Side-chain changes in a minibinder against a BLUF domain protein

The target is a BLUF domain-containing protein from an unclassified Methylophilus.

Target sequence: MKFVLYTSALDQSKYDPSIVSDIIRHARKQNVKHSITGVLLFDGSTFTQYIEGQADGVDRLMEKILLDERHNRVFIITVGATQTRLYDKWELGYIDLTSQASDPKNIISKKDLNVKAFHKLIDRFVVG

Starting binder sequence: MKLSRNELKELMWQFVSLFKENGVPQETRKKQLKIYRDNLDEMTGEEFVELFEEVMREHEAQQ

Computed backbone of the complex, before any changes:
Amino acid sequence: MKFVLYTSALDQSKYDPSIVSDIIRHARKQNVKHSITGVLLFDGSTFTQYIEGQADGVDRLMEKILLDERHNRVFIITVGATQTRLYDKWELGYIDLTSQASDPKNIISKKDLNVKAFHKLIDRFVVG
Amino acid sequence: MKLSRNELKELMWQFVSLFKENGVPQETRKKQLKIYRDNLDEMTGEEFVELFEEVMREHEAQQ
């Protein structure tokens, strides 16, 4: 199997109180279609996502994400192989740092973020 | 330098994302994604970079 860890940003030109929930709902549907599991972390402006699945499904989903007008500033942190699914419970687990931390944007060090650090960070929070 | 197929694919994804951040129209981004995908076995990383720079120069010339 393959995984991708990437970031993207909320498009402020489409700002709406429900926009984050709509993004999550759509991502879950796409993940089901491609047999993808994973987790998404939101710090108030930036999404950090880990997705995992069969290589062809992951590749097809990434192409859709890159061409989707709703996804901005997509940056690939790392891509790799995995033997098993780490987040097989969720089509997309969601962590809203704005409701769980006093300084959400300081929780993630984007310069030093890797897969191990990301998984360790996820363990600290409640997944919804 | 010769990159693996997966390294080229990662480069392809990063370039398509950069096209969007620089305002390259979606139809051009779709065409470029297809060109890169179809050449993962044929082109070097240097050739991918050259193609990226050409698209950016053409786009900037239209601004």
């Amino acid at each position: 199997m393959k995984f991708v860890l990437y970031t993207s940003a909320l498009d402020q030109s489409k700002y709406d109180p429900s926009i984050v929930s709509d993004i999550i709902r759509h991502a879950r549907k796409q993940n089901v279609k491609h047999s993808i599991t994973g987790v998404l972390l939101f710090d108030g402006s930036t999404f950090t996502q880990y997705i995992e699945g069969q290589a062809d499904g992951v590749d097809r989903l990434m192409e859709k994400i890159l061409l989707d007008e709703r996804h901005n500033r997509v940056f690939i942190i790392t891509v790799g192989a995995t033997q098993t699914r780490l987040y097989d419970k969720w089509e997309l687990g969601y962590i809203d740092l704005t409701s769980q931390a006093s300084d959400p944007k300081n929780i993630i060090s984007k310069k030093d973020l890797n897969v191990k650090a990301f998984h360790k960070l996820i363990d600290r929070f409640v997944v919804g | 330098m010769k990159l693996s197929r997966n390294e080229l694919k990662e480069l392809m994804w990063q370039f398509v994302s950069l096209f969007k951040e620089n305002g390259v129209p979606q139809e051009t981004r779709k065409k470029q994604l297809k060109i890169y995908r179809d050449n993962l076995d044929e082109m070097t990383g240097e050739e991918f970079v050259e193609l990226f720079e050409e698209v950016m120069r053409e786009h900037e010339a239209q601004q």

All structures and outcomes here are computed predictions, and none comes from an assay.

The first step is K9L, in helix 1 of the binder. Lys9 lies against the target's Asp59 and forms a salt bridge with it, but also sits near the target's positively charged Lys2. Once K9L is introduced, the design is predicted to bind more tightly, and it becomes the current lead. Leu9 only grazes those two residues, while the binder's Asn6 gains a hydrogen bond to Lys2. Relief from charge repulsion may be worth more here than the lost salt bridge.

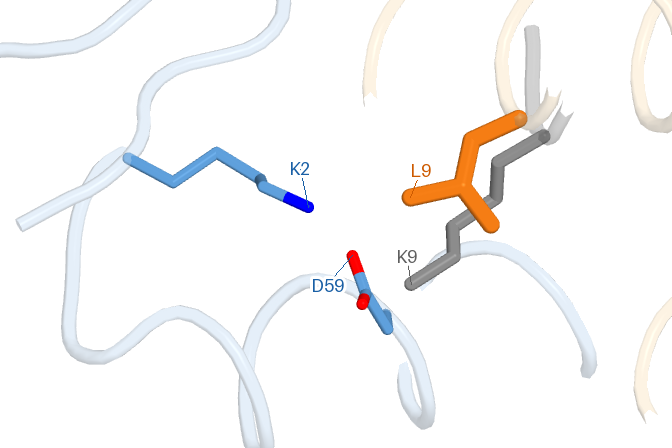
K9L beside target Lys2 and Asp59, with the old side chain in gray, the new one in orange and target residues in blue. Each close-up shows one of several predicted models, with close polar atoms joined by dashes; the text goes by what most predictions agree on, which may be fewer bonds.

The next change is Q14L, also in helix 1. In the current lead, Gln14 rests on the target's Phe75 and hydrogen-bonds to the backbone of its Ile76. Predicted affinity after Q14L stands below that of the lead, and the change is dropped. Leu14 finds no lasting contact, binder Ser17 loses its packing against target Val74, and binder Lys20 loses a salt bridge to target Glu69. The glutamine amide probably holds this stretch of helix against the target's strand, using a bond that a leucine side chain cannot make.

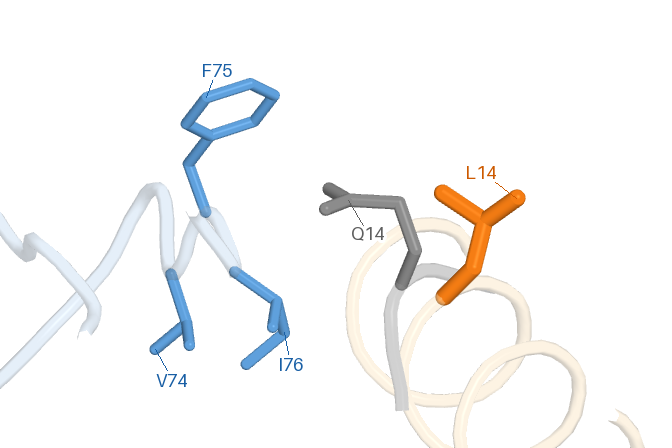
Q14L with target Val74, Phe75 and Ile76.

In helix 2, R37E reverses the charge of an arginine that lies against the target's Glu63 and pairs with it. With this change the modelled complex is less stable, so Arg37 stays. Glu37 forms a salt bridge with target Arg60, but it also puts a negative charge beside Glu63. The new pairing apparently cannot make up for turning an attraction into a repulsion.

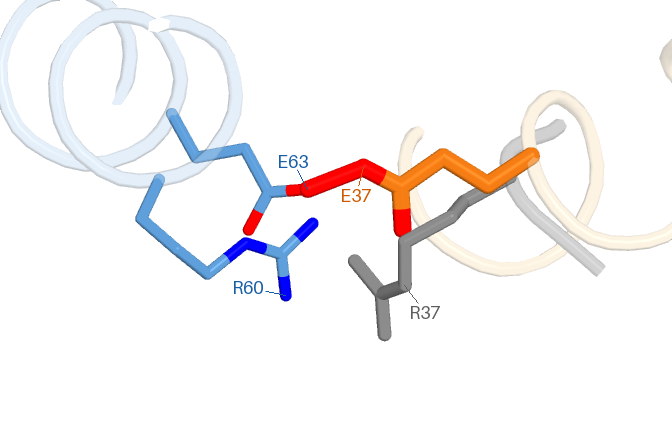
R37E with target Arg60 and Glu63.

The step L9V/S17D alters two positions in helix 1. Leu9 only brushes the target, whereas Ser17 touches target Val74 and hydrogen-bonds to its backbone. The variant's predicted affinity sinks far below that of the current lead, and both changes are discarded. The binder can no longer be placed reliably on the target. A charged aspartate pressed against the target's backbone is a plausible cause, although its effect cannot be separated from that of the valine.

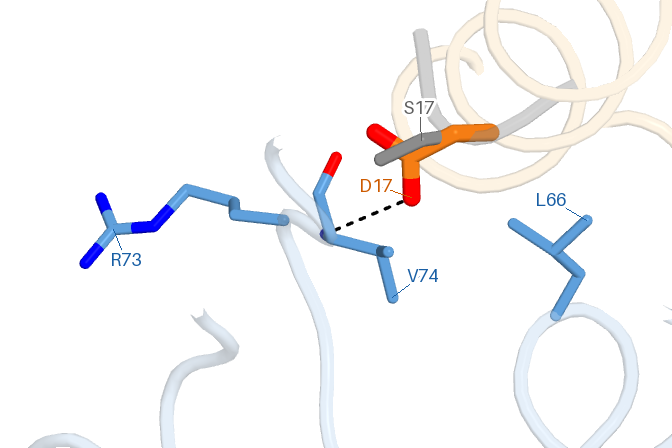
S17D with target Leu66, Arg73 and Val74.

Next comes W13E/E21Q, on the same helix. Trp13 spans the target's Val4, Asp59, Met62, Leu66, Ile76 and Val79, while Glu21 lies along target Arg73 and hydrogen-bonds to its backbone. Once the pair is introduced, the design becomes a far weaker binder in the prediction, and the lead is kept. No dependable bound arrangement emerges. Replacing a large aromatic ring with a carboxylate in a mostly hydrophobic patch probably removes the core of the interface, though E21Q may contribute.

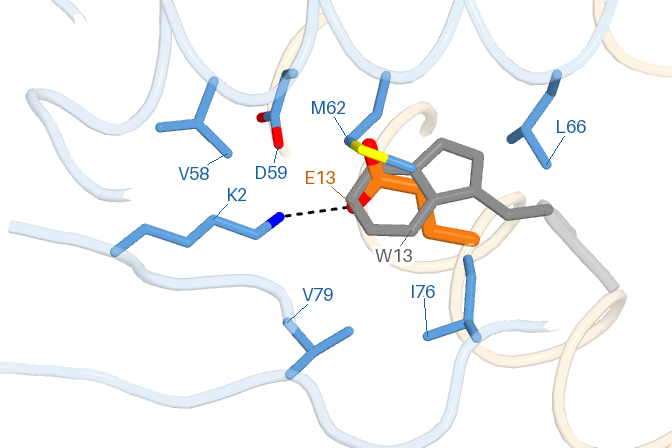
W13E with target residues including Asp59, Met62, Leu66, Ile76 and Val79.

E10A/Q26R involves both helices. Glu10 of helix 1 sits against target Ile76 and Val79, and Gln26 of helix 2 hydrogen-bonds to target Glu69 and the backbone of Leu67. Computed affinity after E10A/Q26R stands far above that of the current lead, and both changes are carried forward. Ala10 keeps the same hydrophobic neighbours, and Arg26 keeps the backbone bond while also leaning on Leu67. The bond from binder Asn6 to target Lys2 is lost. Alanine may spare the cost of holding a charge against a nonpolar surface, and arginine may suit the target's acidic loop, but neither change is tested alone.

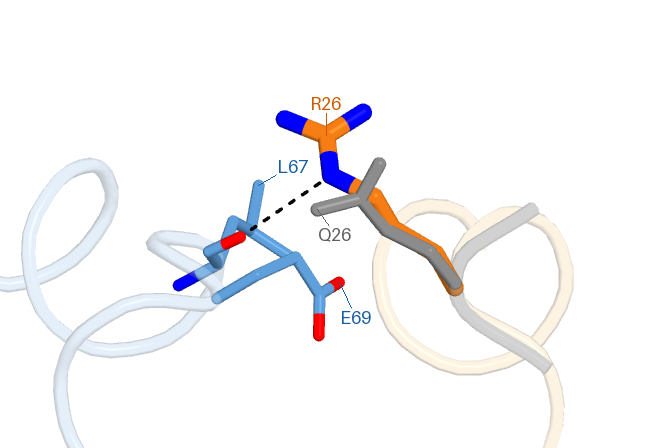
Q26R with target Leu67 and Glu69.

R26E then replaces the new arginine, which contacts target Leu67 through packing and a backbone hydrogen bond. If the binder acquires R26E, the complex is expected to be about as stable as before, and the lead keeps Arg26. Glu26 loses both contacts and lies near the like charge of target Glu69. The contacts do not explain this tolerance, which suggests that a positive charge here is not essential.

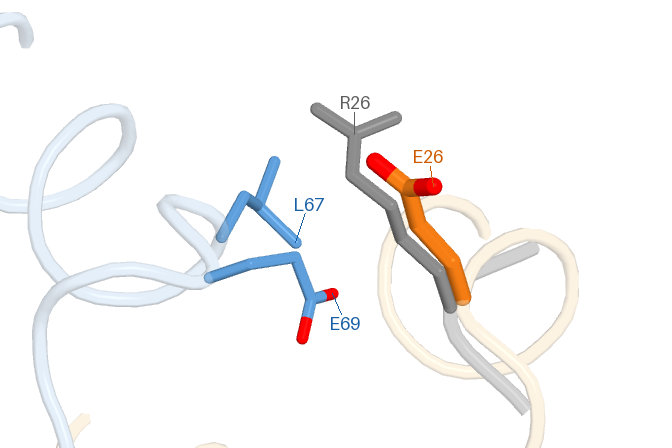
R26E with target Leu67 and Glu69.

N6I changes an asparagine early in helix 1 that touches target Val79. The variant's predicted affinity falls below that of the current lead, so Asn6 remains. Ile6 touches Val79 too, leaving no obvious cause among the contacts. A small polar side chain may simply fit this edge of the interface better.

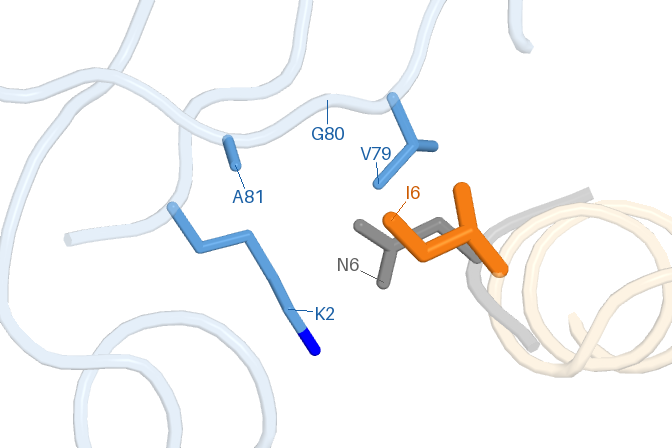
N6I with target Lys2, Val79, Gly80 and Ala81.

In helix 2, K30R exchanges a lysine resting on target Leu67 for another long, positive residue. Once K30R is introduced, modelled binding is neither clearly tighter nor weaker, and the lead is unchanged. Arg30 rests on the same leucine, probably because either side chain offers a suitable aliphatic stalk.

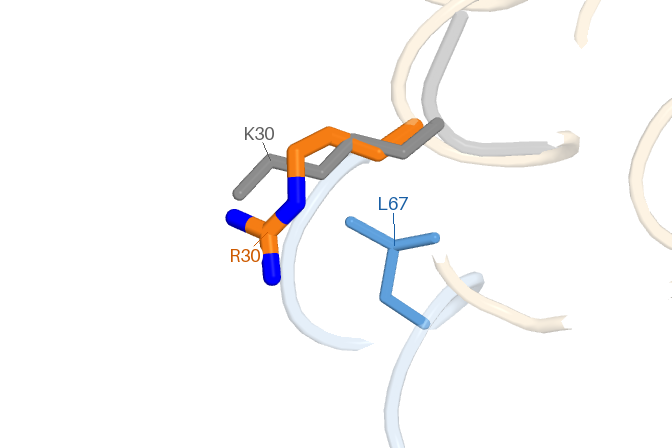
K30R with target Leu67.

E21L replaces the glutamate that lies along target Arg73 and bonds to its backbone. Predicted affinity after E21L stands about level with that of the current lead, which retains Glu21. Leu21 preserves the packing without the hydrogen bond, so that bond appears to add little, or else nonpolar contact compensates for it.

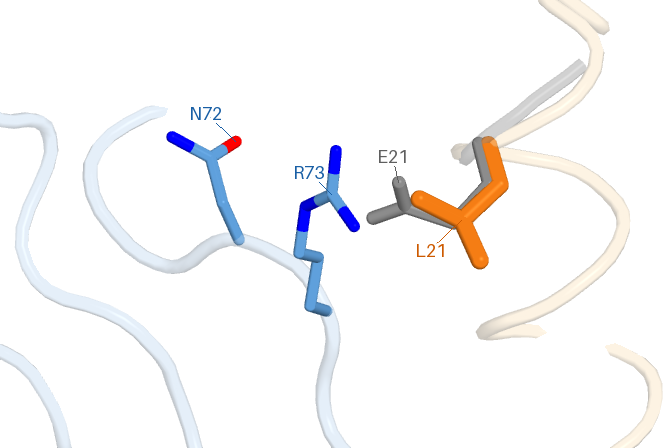
E21L with target Asn72 and Arg73.

The step L33F/R37D changes neighbouring turns of helix 2. Leu33 fits against target Glu63 and Leu67, and Arg37 forms its salt bridge with Glu63. With both changes, the complex is predicted to be far less stable, and neither is kept. Phe33 touches only Glu63, Asp37 has no consistent partner, and binder Arg26 loses its packing against Leu67. The result agrees with the earlier cost of an acid at position 37, and the bulkier ring may also fit poorly against the target's helix.

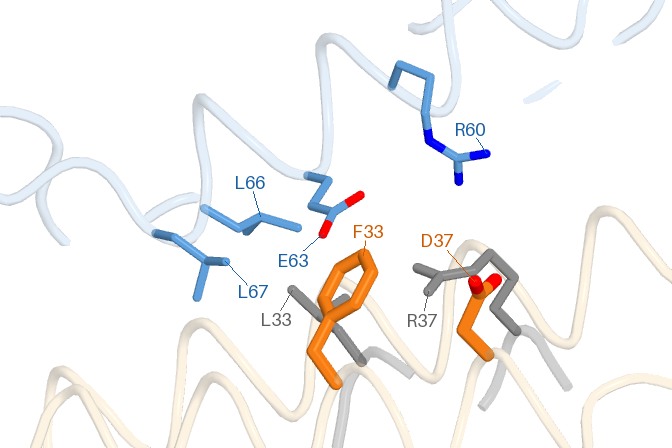
L33F/R37D with target Arg60, Glu63, Leu66 and Leu67.

N6Q/R26H alters the binder's Asn6, which touches target Val79, and its Arg26, which lies against target Leu67 and bonds to its backbone. The variant's computed affinity drops below that of the current lead, and the pair is set aside. Gln6 only skims target Lys2, Val79 and Gly80, while His26 keeps the packing but loses the hydrogen bond. Since position 26 tolerates glutamate and position 6 fares worse with isoleucine, the change at 6 is the likelier cause, though this remains an inference.

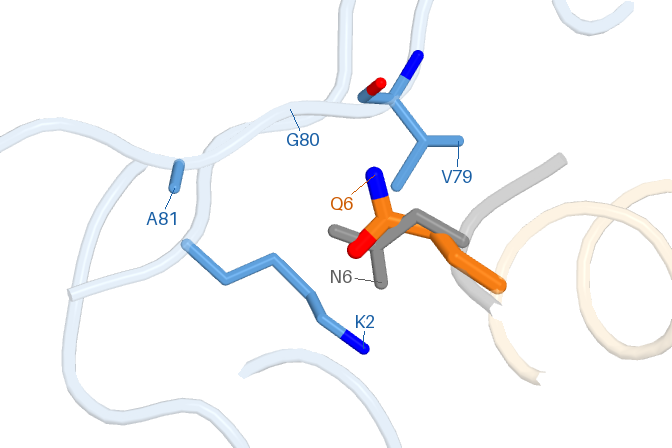
N6Q with target Lys2, Val79, Gly80 and Ala81.

M12I changes a helix 1 methionine that has no persistent contact with the target. Once M12I is introduced, the design is predicted to be a tighter binder, and it becomes the current lead. Ile12 has no persistent contact either, but binder Arg37 now packs against target Glu63, while binder Arg26 loses its packing against target Leu67. Direct contacts do not explain the gain. Isoleucine may adjust how the binder's helices sit together.

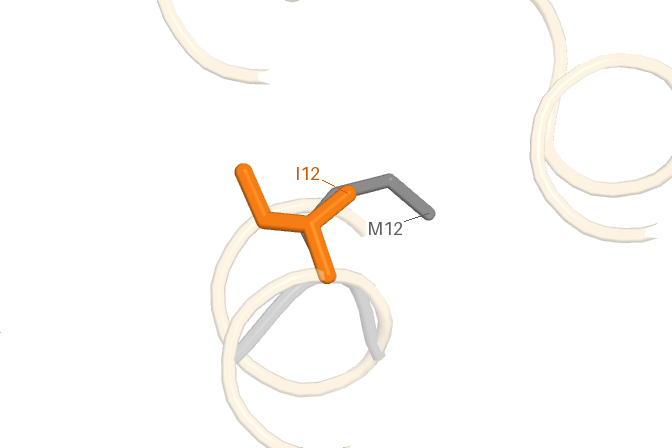
M12I, with no target residue near enough to be drawn.

S17A removes the hydroxyl from the serine that touches target Val74 and bonds to its backbone. Modelled affinity after S17A stands roughly level with that of the lead, so Ser17 is retained. Ala17 still touches Val74 without the hydrogen bond. Being small and uncharged may matter most here, which would also fit the result of L9V/S17D.

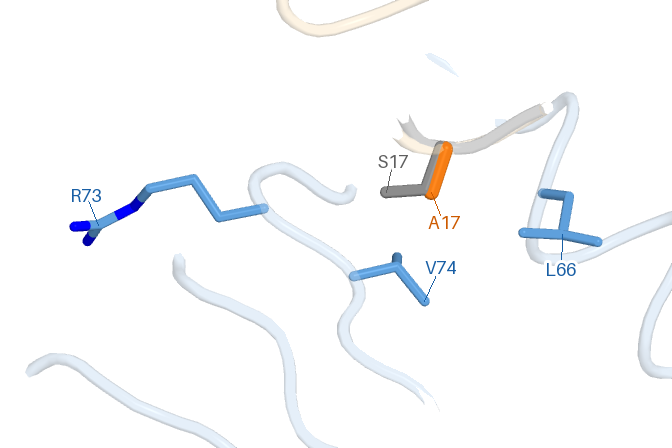
S17A with target Leu66, Arg73 and Val74.

E50A lies in helix 3, where Glu50 makes no regular contact with the target. Assuming the binder acquires E50A, the complex is expected to remain about as stable, and the change is not adopted. Ala50 likewise has no target partner, so this position probably has little bearing on the interface.

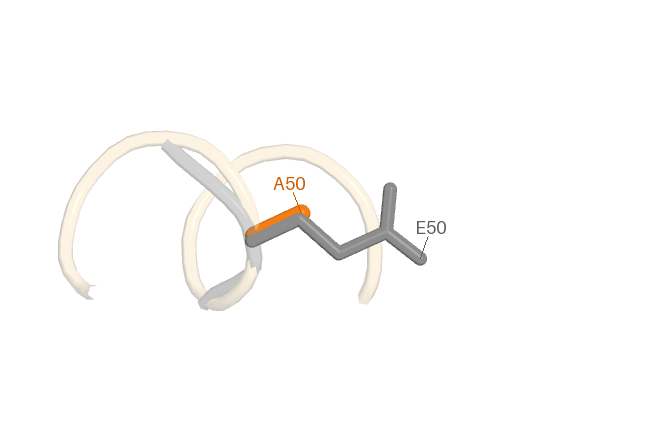
E50A, with no target residue within drawing range.

L40V shortens a helix 2 leucine that also lacks a settled target contact. The variant's predicted affinity stays about level with that of the current lead, which keeps Leu40. Val40 remains out of contact, and although binder Asn6 regains its hydrogen bond to target Lys2, this seems to make little difference.

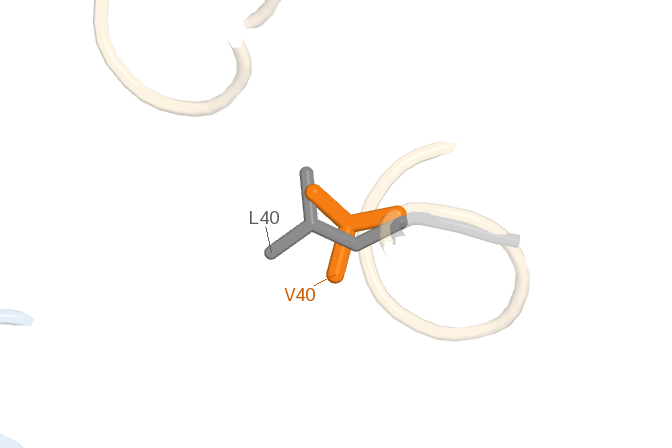
L40V, with no target residue close enough to show.

The best design overall carries K9L/E10A/M12I/Q26R and is predicted, with a confidently modelled interface, to bind far better than the starting design.

Its sequence is: MKLSRNELLALIWQFVSLFKENGVPRETRKKQLKIYRDNLDEMTGEEFVELFEEVMREHEAQQ

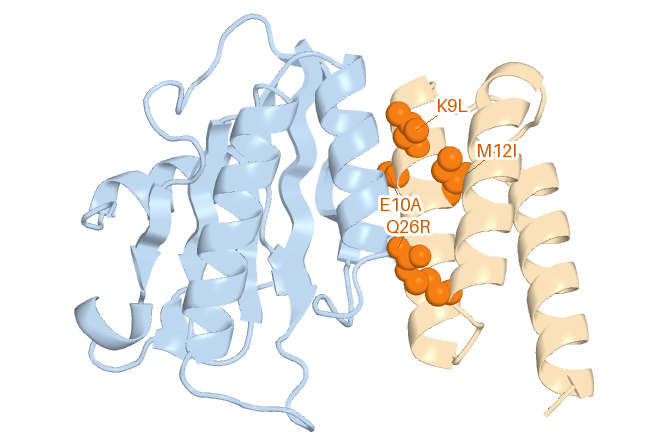
The whole final complex, with the target in pale blue, the binder in pale orange and the side chains that differ from the start as orange spheres.

Against this target, the predictions favor a binder whose helix 1 sets a large hydrophobic residue, Trp13, into the patch around target Val4, Met62, Leu66, Ile76 and Val79. Beside it they favor an amide at binder position 14 for bonding to the target's backbone, a small uncharged residue at 17, and asparagine at 6. The best design also has nonpolar residues at 9 and 10, and isoleucine at 12 behind the interface. On helix 2, the favored arrangement places Leu33 against target Glu63 and Leu67 and pairs Arg37 with Glu63. The binder's Lys20, Arg26 and Arg29 form salt bridges with target Glu69, although 20 and 29 are untested and 26 tolerates charge reversal.

Binder positions 21, 30, 40 and 50 accept the substitutions tried. The predictions disfavor leucine at 14, isoleucine at 6 and an acid at 37. On the weaker evidence of paired changes, they also argue against an acid at 13 or 17 and a bulky ring at 33.